# Fitting a nanobody to a MIP18 family-like domain

The site on this MIP18 family-like domain-containing protein, from Candidatus Micrarchaeota, posed a problem of mixed chemistry. Its helices set greasy side chains among charged ones, and a neighbouring strand offered backbone groups that are costly to bury without a hydrogen-bond partner. A binder had to cover the nonpolar surface while satisfying the polar atoms around it.

Target sequence: MLTKKDVVDVLMGCKDPELDADIVNLGLIYGISIAEGKDVKVTLTMTSAMCPVTSLILADAQLRLEGLPGVGKVELDLVWDPMWNPDMMSDELKYRNT

Starting nanobody: QVQLQESGGGLVQAGGSLRLSCTASGRIYSLYEMGWFRQAPGKEREFVATVNLLVDDMDYADSVKGRFTISRDNAKNTVYLQMNSLKPEDTAVYYCAASRFPVGDGEDYYDYWGQGTQVTVSS

Predicted complex (target, then binder):
């Protein structure tokens, strides 16, 4: 059976190419739902509504999740409420380059 | 650096109710989930209930479904556990925990823990 941990671990491999950081540590993953131990829904956002790489990131995340052993349906739900802000990043990432 | 402070524990008769509170302070804006785990004497710590801080999503252990309700007040950075229809087997130290990831019952991903509050349910 898939767990939310399995989903987080996979998504840590999915990077925003402009920020050189994974979407989990950027704070973009708002929620994870797993139905029947296999059907995955991820609620996520982007750093802005005008992010030019949004479709690339979503496609990368979709493909990575579809690679999970035993996974069923994979659904990504892009939301804008609450709006992302930099304070949502992990402390390690937020202060890494200072 | 997140600190969690629990309150609301105590002694209660079976069938009674109790409400636990947990307030987070420090670098709280990177937190995605908060909740409660419990440990009875001589037993492993077990999941009770968690709530996602950003979306409408709660997880409950089967043993507490229908009796316990978790809720949040984001303006106060506080999570509540309303415990109804309490049983002697609910007796434990209840720990508030918080995670930087939306992991539900995934105890290993909870980086921040309170000191615990004792709940004792007498028959």
């Amino acid at each position: 059976m898939l767990t939310k941990k399995d989903v987080v671990d996979v998504l840590m491999g999915c990077k925003d190419p402009e920020l050189d950081a994974d979407i989990v540590n950027l704070g973009l993953i708002y929620g994870i739902s797993i139905a029947e131990g296999k059907d995955v829904k991820v609620t996520l956002t982007m750093t802005s509504a005008m992010c030019p790489v949004t479709s690339l990131i979503l496609a990368d995340a979709q493909l990575r999740l579809e690679g999970l052993p035993g996974v069923g349906k994979v659904e990504l739900d892009l939301v804008w409420d609450p709006m992302w802000n930099p304070d949502m990043m992990s402390d390690e990432l937020k202060y890494r380059n200072t | 650096q997140v600190q969690l402070q629990e309150s609301g524990g105590g002694l209660v008769q079976a069938g009674g109710s109790l409400r636990l509170s947990c307030t987070a302070s420090g670098r709280i804006y990177s937190l995605y989930e908060m909740g409660w785990f419990r440990q009875a004497p001589g037993k492993e710590r077990e999941f009770v209930a968690t709530v996602n801080l950003l979306v409408d999503d709660m997880d409950y252990a089967d043993s507490v479904k229908g009796r316990f309700t978790i809720s949040r007040d984001n303006a106060k950075n506080t999570v509540y556990l309303q415990m109804n229809s309490l049983k002697p087997e609910d007796t434990a130290v209840y720990y508030c925990a918080a995670s930087r990831f939306p992991v539900g019952d995934g105890e290993d991903y909870y980086d921040y823990w309170g000191q615990g509050t004792q709940v004792t349910v007498s028959s």

All structures and outcomes here were predicted by computation, and none was measured. Residues are numbered sequentially along each chain, not by an antibody scheme. Each step edited the current lead, meaning the best nanobody up to that point.

## Step 1: Tyr109Ser

Tyr109Ser, in CDR3, made the modelled interaction far weaker. The tyrosine had rested against target Lys5 and hydrogen-bonded to target Asp9, whereas serine held no lasting contact, probably because its hydroxyl could not reach the helix. Salt bridges to target Lys4 and Asp91 also disappeared, and the starting design remained the lead.

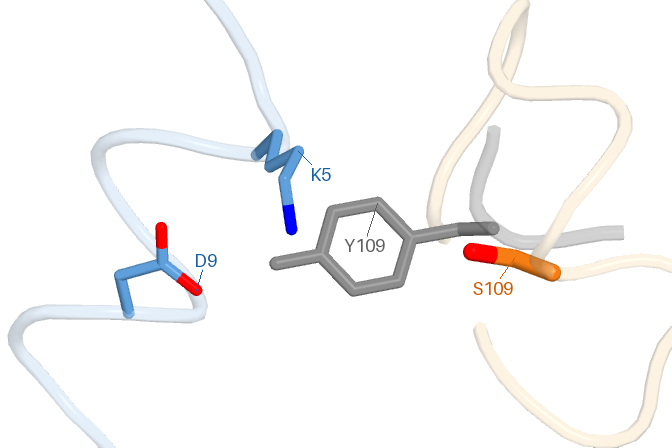
Tyr109Ser, with the old side chain in gray, the new one in orange, and target Lys5 and Asp9 in blue. These views use one predicted model apiece and draw its polar contacts as dashes; the text follows the consensus of the predictions, so the two can differ.

## Step 2: Leu54Ile

Leu54Ile, in CDR2, scored above the starting design and became the current lead. Both isomers lay against target Tyr30 and Pro82. Branching closer to the backbone may have suited that nonpolar surface, but the unchanged partners did not explain the gain.

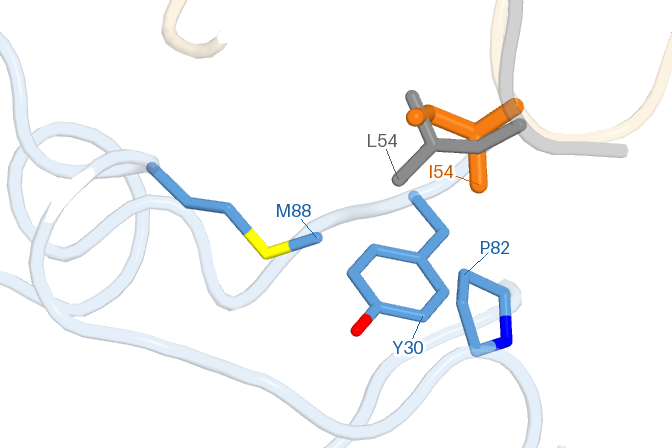
Leu54Ile beside target Tyr30, Pro82 and Met88.

## Step 3: Tyr29Asn, Asn52Arg, Ile54Ala and Gly106Leu

Together, Tyr29Asn, Asn52Arg, Ile54Ala and Gly106Leu ranked far worse, and the nanobody could not be placed reliably. Binder Asn52 had hydrogen-bonded to the backbone of target Tyr30, a residue that binder Ile54 also touched. A bulky arginine and a short alanine could have spoiled that fit, though no edit could be blamed individually.

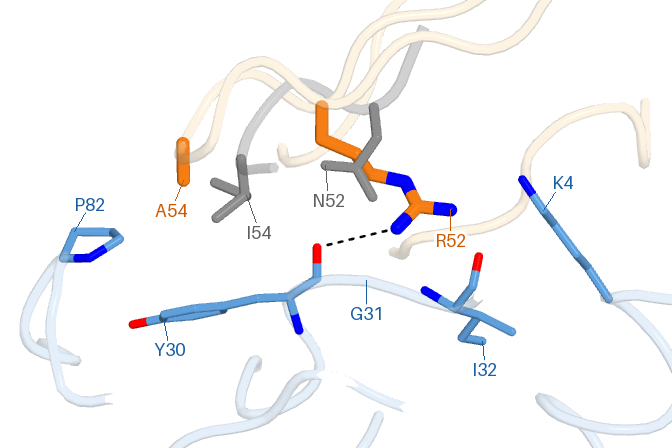
Asn52Arg and Ile54Ala with target Lys4, Tyr30, Gly31, Ile32 and Pro82.

## Step 4: Asp111Lys

Asp111Lys, in CDR3, left predicted affinity about the same and was not kept. The aspartate had no regular partner, while lysine formed a salt bridge with target Glu92. Meanwhile binder Arg27 gained contact with target Tyr95 but lost its backbone hydrogen bonds and its packing against target Asp91.

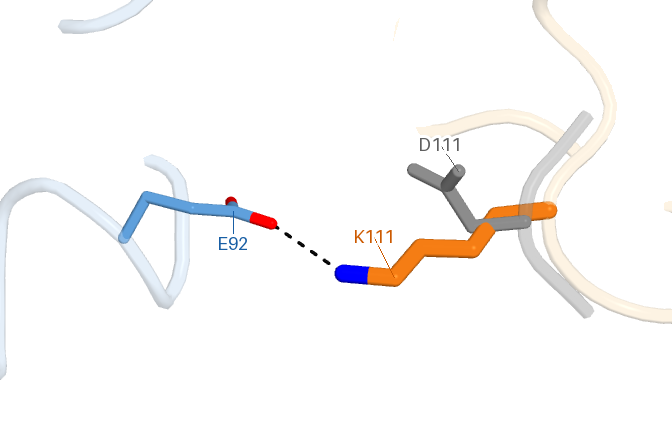
Asp111Lys near target Glu92.

## Step 5: Phe101Ile

Predicted affinity was lower with Phe101Ile, so phenylalanine stayed. Its ring, in CDR3, had covered target Met12 and Val24; isoleucine touched target Val8 and Val24 but gave up the methionine. A broad ring probably spanned this hydrophobic patch better, although binder Arg27 also lost contacts again.

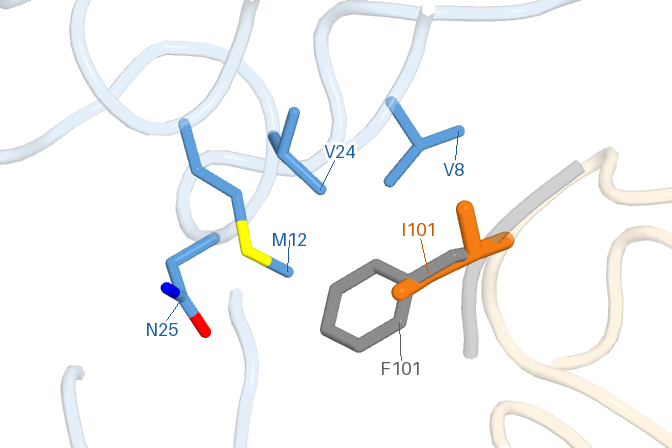
Phe101Ile among target Val8, Met12, Val24 and Asn25.

## Step 6: Tyr32Arg

With Tyr32Arg, in CDR1, the modelled interaction got stronger, and the edit was carried forward. Like tyrosine, arginine leaned on target Tyr30 and hydrogen-bonded to the backbone of target Gly27, but it also bonded to the backbone of target Ile29. Its guanidinium group can donate to neighbouring carbonyls at once, a plausible source of the gain. Nearby, binder Val55 picked up target Thr43, while binder Pro102 left target Tyr30.

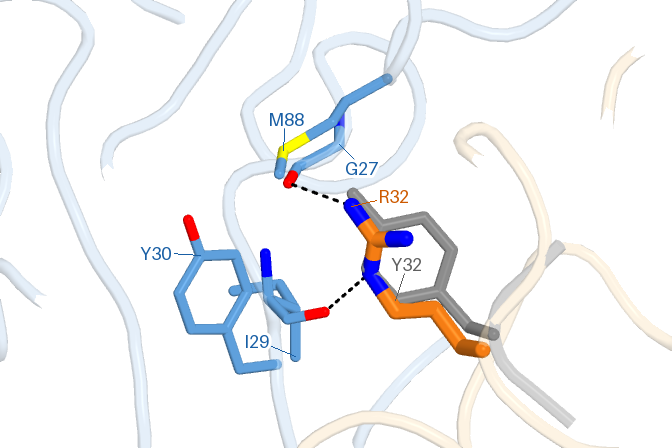
Tyr32Arg with target Gly27, Ile29, Tyr30 and Met88.

## Step 7: Asp108Glu

Asp108Glu, in CDR3, scored about level with the current lead and was set aside. Aspartate had only grazed target Lys5, whereas the longer glutamate lay against it and formed a salt bridge. Such pairs often barely repay the cost of shedding water and ordering flexible side chains, which may have applied here.

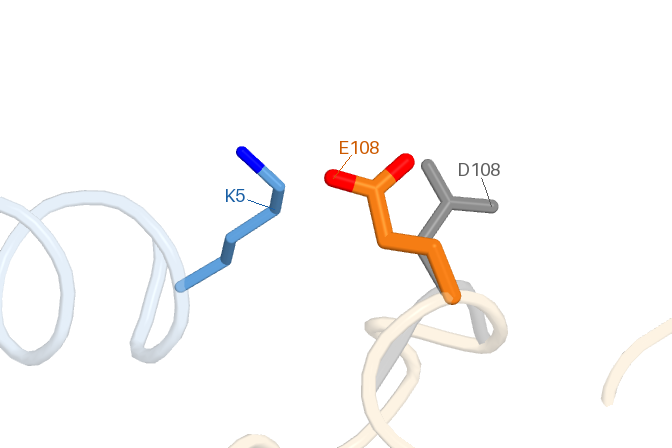
Asp108Glu beside target Lys5.

## Step 8: Ser30Gly, Glu33Arg, Arg100Tyr and Tyr109Ala

The combination of Ser30Gly, Glu33Arg, Arg100Tyr and Tyr109Ala scored far below the current lead and gave no trustworthy pose. Binder Arg100 had paired with target Glu92, and binder Tyr109 had covered target Lys5, Val8, Asp9 and Met12; the CDR1 residues had made only glancing contact. Given step 1, losing the ring at 109 was a likely contributor.

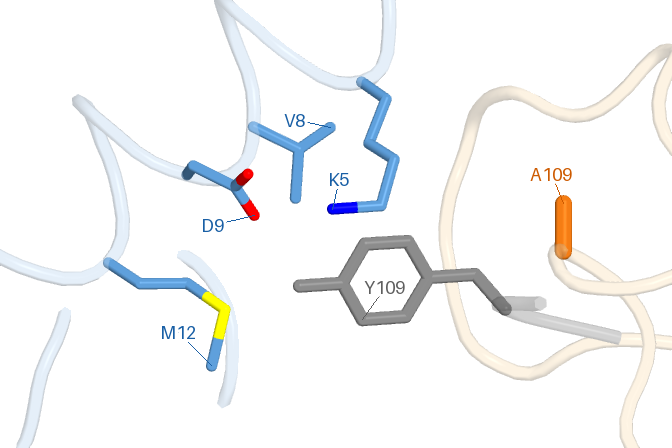
Tyr109Ala with target Lys5, Val8, Asp9 and Met12.

## Step 9: Tyr29Phe, Phe101His, Tyr109Val and Tyr112Phe

Predicted affinity was much lower after Tyr29Phe, Phe101His, Tyr109Val and Tyr112Phe. Binder Phe29 still met target Asp87, and position 112 lost only a faint contact. The larger changes were on the first helix, where binder His101 kept only target Val8 and binder Val109 only target Lys5. Neither reached target Met12, so uncovering the hydrophobic patch was a reasonable explanation, though the edits were not separated.

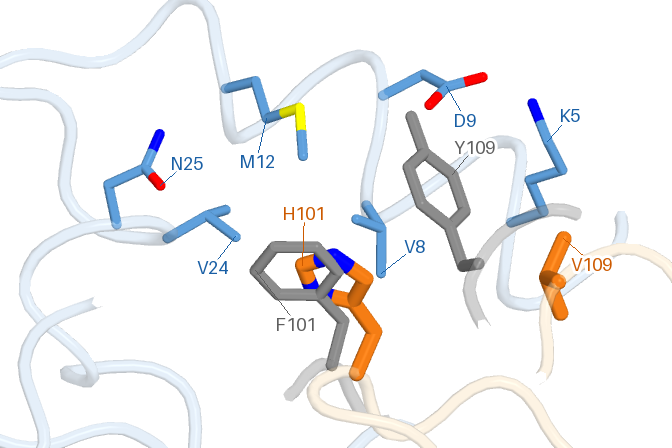
Phe101His and Tyr109Val with target Lys5, Val8, Asp9, Met12, Val24 and Asn25.

## Step 10: Asp111Lys

Asp111Lys, now tried on the lead carrying Arg32, again ranked about the same and was not adopted. Lysine once more gave this unengaged position a salt bridge to target Glu92. Nothing was lost elsewhere this time, suggesting that the bridge itself was worth little.

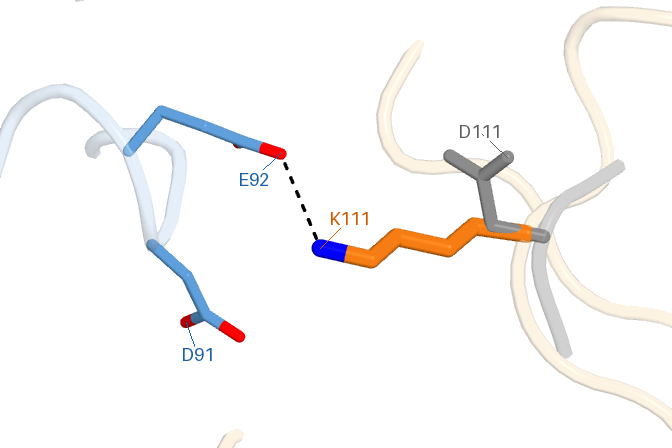
Asp111Lys near target Asp91 and Glu92.

## Step 11: Asp57Glu

Asp57Glu, in CDR2, hardly changed the modelled interaction, and aspartate stayed. Glutamate abandoned the salt bridge to target Lys4 and merely brushed target Ser33. That bridge seemed dispensable, perhaps because binder Asp59 also paired with the lysine.

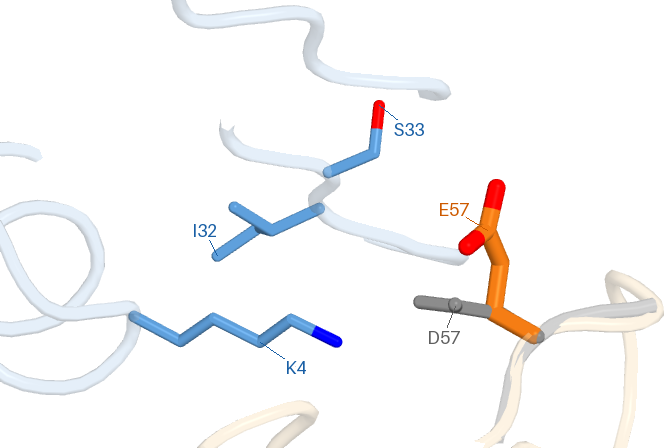
Asp57Glu with target Lys4, Ile32 and Ser33.

## Step 12: Val103Pro

Val103Pro, in CDR3, ranked far worse. Valine had touched target Val8, and proline reached both that residue and target Lys5, but the nanobody shifted on the target. New contacts formed elsewhere, while binder Arg27 lost several. Proline restricts the backbone, and placing it directly after binder Pro102 may have forced an unfavourable loop shape.

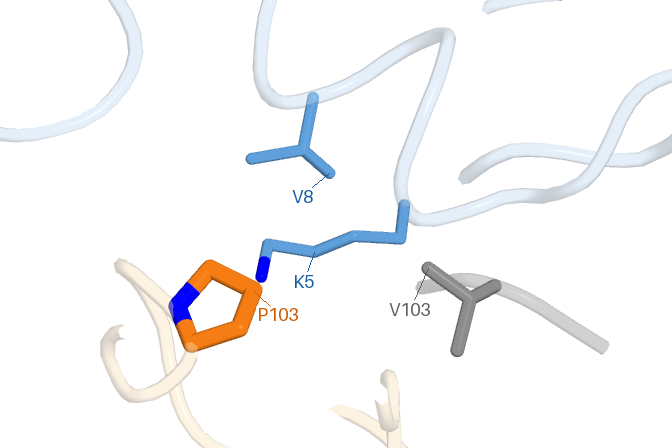
Val103Pro near target Lys5 and Val8, with the old binder laid onto the new pose.

## Step 13: Arg32Gly

The modelled interaction became far weaker with Arg32Gly. Glycine kept neither the hydrogen bonds to the backbone of target Gly27 and Ile29 nor the contact with target Tyr30, and binder Arg27 lost its backbone bonds too. This pointed to the side chain at 32 as an anchor, although glycine may also have loosened CDR1.

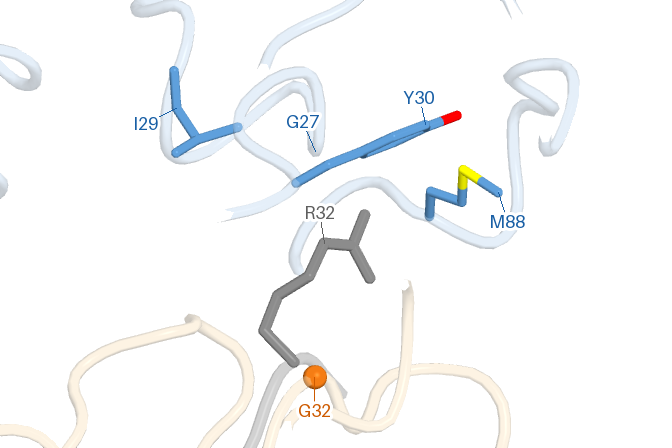
Arg32Gly with target Gly27, Ile29, Tyr30 and Met88.

## Step 14: Ser30Tyr, Arg32Val, Val55Gln and Gly104Tyr

Ser30Tyr, Arg32Val, Val55Gln and Gly104Tyr together scored far below the current lead, leaving the pose uncertain. Valine could not supply arginine's side-chain hydrogen bonds, and glutamine put a polar group where binder Val55 had met target Tyr30 and Thr43. The tyrosines added bulk where small residues had skimmed the target. Any of these could have contributed.

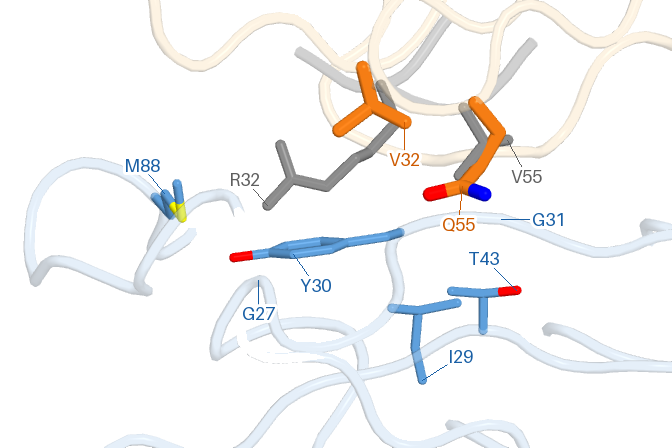
Val55Gln and Arg32Val with target Gly27, Ile29, Tyr30, Gly31, Thr43 and Met88.

## Step 15: Ser30Tyr, Arg32Ser, Asp57Tyr and Val103Asp

With Ser30Tyr, Arg32Ser, Asp57Tyr and Val103Asp, predicted affinity was far lower. Binder Tyr57 traded the salt bridge to target Lys4 for packing along target Gly31, Ile32 and Ser33 and a hydrogen bond to target Thr43. However, binder Ser32 lost hold of the target, binder Asp103 left target Val8, and binder position 30 stayed marginal. The losses probably outweighed anything Tyr57 offered.

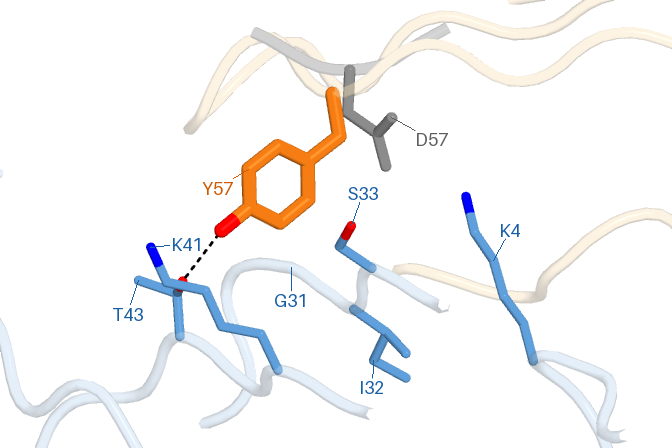
Asp57Tyr with target Lys4, Gly31, Ile32, Ser33, Lys41 and Thr43.

## Step 16: Ile28Val, Tyr29Ala, Arg100Gln and Phe101Tyr

Together, Ile28Val, Tyr29Ala, Arg100Gln and Phe101Tyr ranked better, and all were carried forward. Binder Tyr101 kept a ring on target Met12 and Val24, left target Val8, and added a hydrogen bond to target Asn25. Binder Gln100 stayed against target Ser90 and exchanged the salt bridge to target Glu92 for a bond to the backbone of target Asp91, a residue that binder Tyr112 now also hydrogen-bonded.

In CDR1, position 28 remained out of contact and Ala29 still touched target Asp87. The new hydrogen bonds plausibly helped, but the gain belonged to the set as a whole.

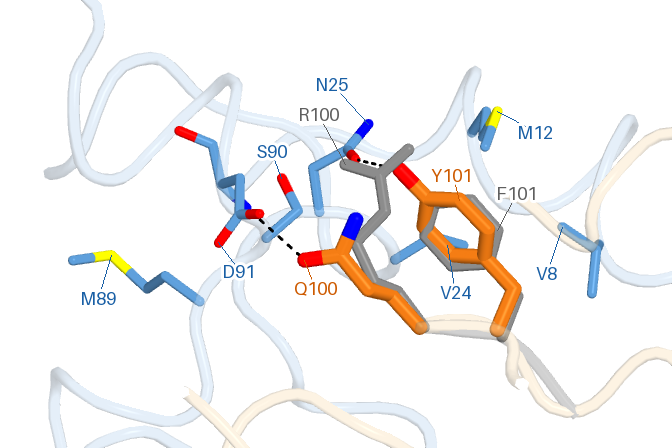
Phe101Tyr and Arg100Gln with target Val8, Met12, Val24, Asn25, Met89, Ser90 and Asp91.

## Step 17: Arg27Leu

Arg27Leu, in CDR1, left predicted affinity essentially unchanged and was not kept. Arginine had bonded to the backbone of target Asp87 and Met89, paired with target Asp91, and lain against target Lys94 and Tyr95. Leucine only grazed that tyrosine, while binder Ser30 settled against target Met88. Relief of repulsion from target Lys94 may have offset the losses. The result suggested that lost Arg27 contacts had not driven the earlier declines.

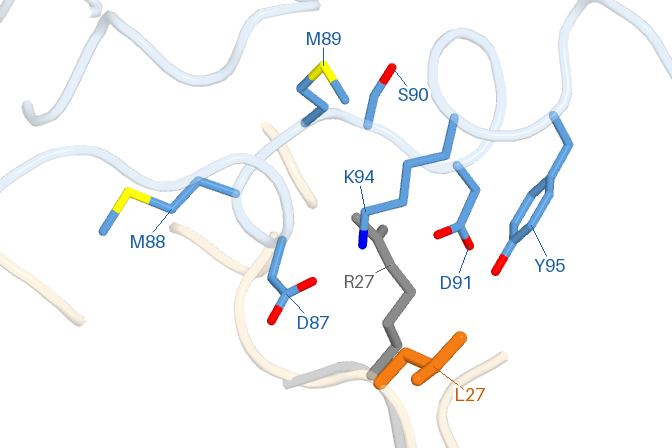
Arg27Leu with target Asp87, Met88, Met89, Ser90, Asp91, Lys94 and Tyr95.

## The resulting design and what the target wants

The best design came from step 16 and ranked far better than the start, with a confidently predicted interface. It carried Ile28Val, Tyr29Ala, Tyr32Arg, Leu54Ile, Arg100Gln and Phe101Tyr.

Final nanobody: QVQLQESGGGLVQAGGSLRLSCTASGRVASLREMGWFRQAPGKEREFVATVNLIVDDMDYADSVKGRFTISRDNAKNTVYLQMNSLKPEDTAVYYCAASQYPVGDGEDYYDYWGQGTQVTVSS

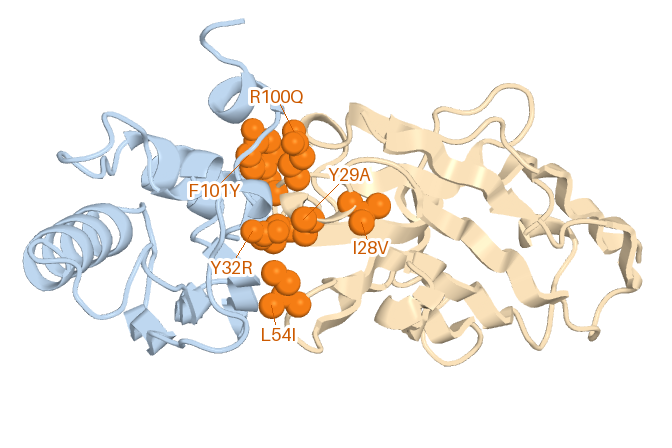
The whole final complex, with the target in pale blue, the binder in pale orange, and side chains that differ from the start as orange spheres.

The predictions favoured large aromatic residues in CDR3: tyrosine at 109 along target Lys5, Val8, Asp9 and Met12, and phenylalanine or tyrosine at 101 over target Met12 and Val24. Around the target's strand, they favoured arginine at binder position 32 to donate hydrogen bonds to the backbone, and isoleucine at 54 against target Tyr30 and Pro82. Binder Asn52 and Gln100 also bonded to target backbone, though neither was tested alone.

Adding or removing salt bridges at binder positions 27, 57, 108 and 111 made little predicted difference. The changes to avoid were small side chains at 32 or 109, loss of the ring at 101, and proline in place of valine at 103.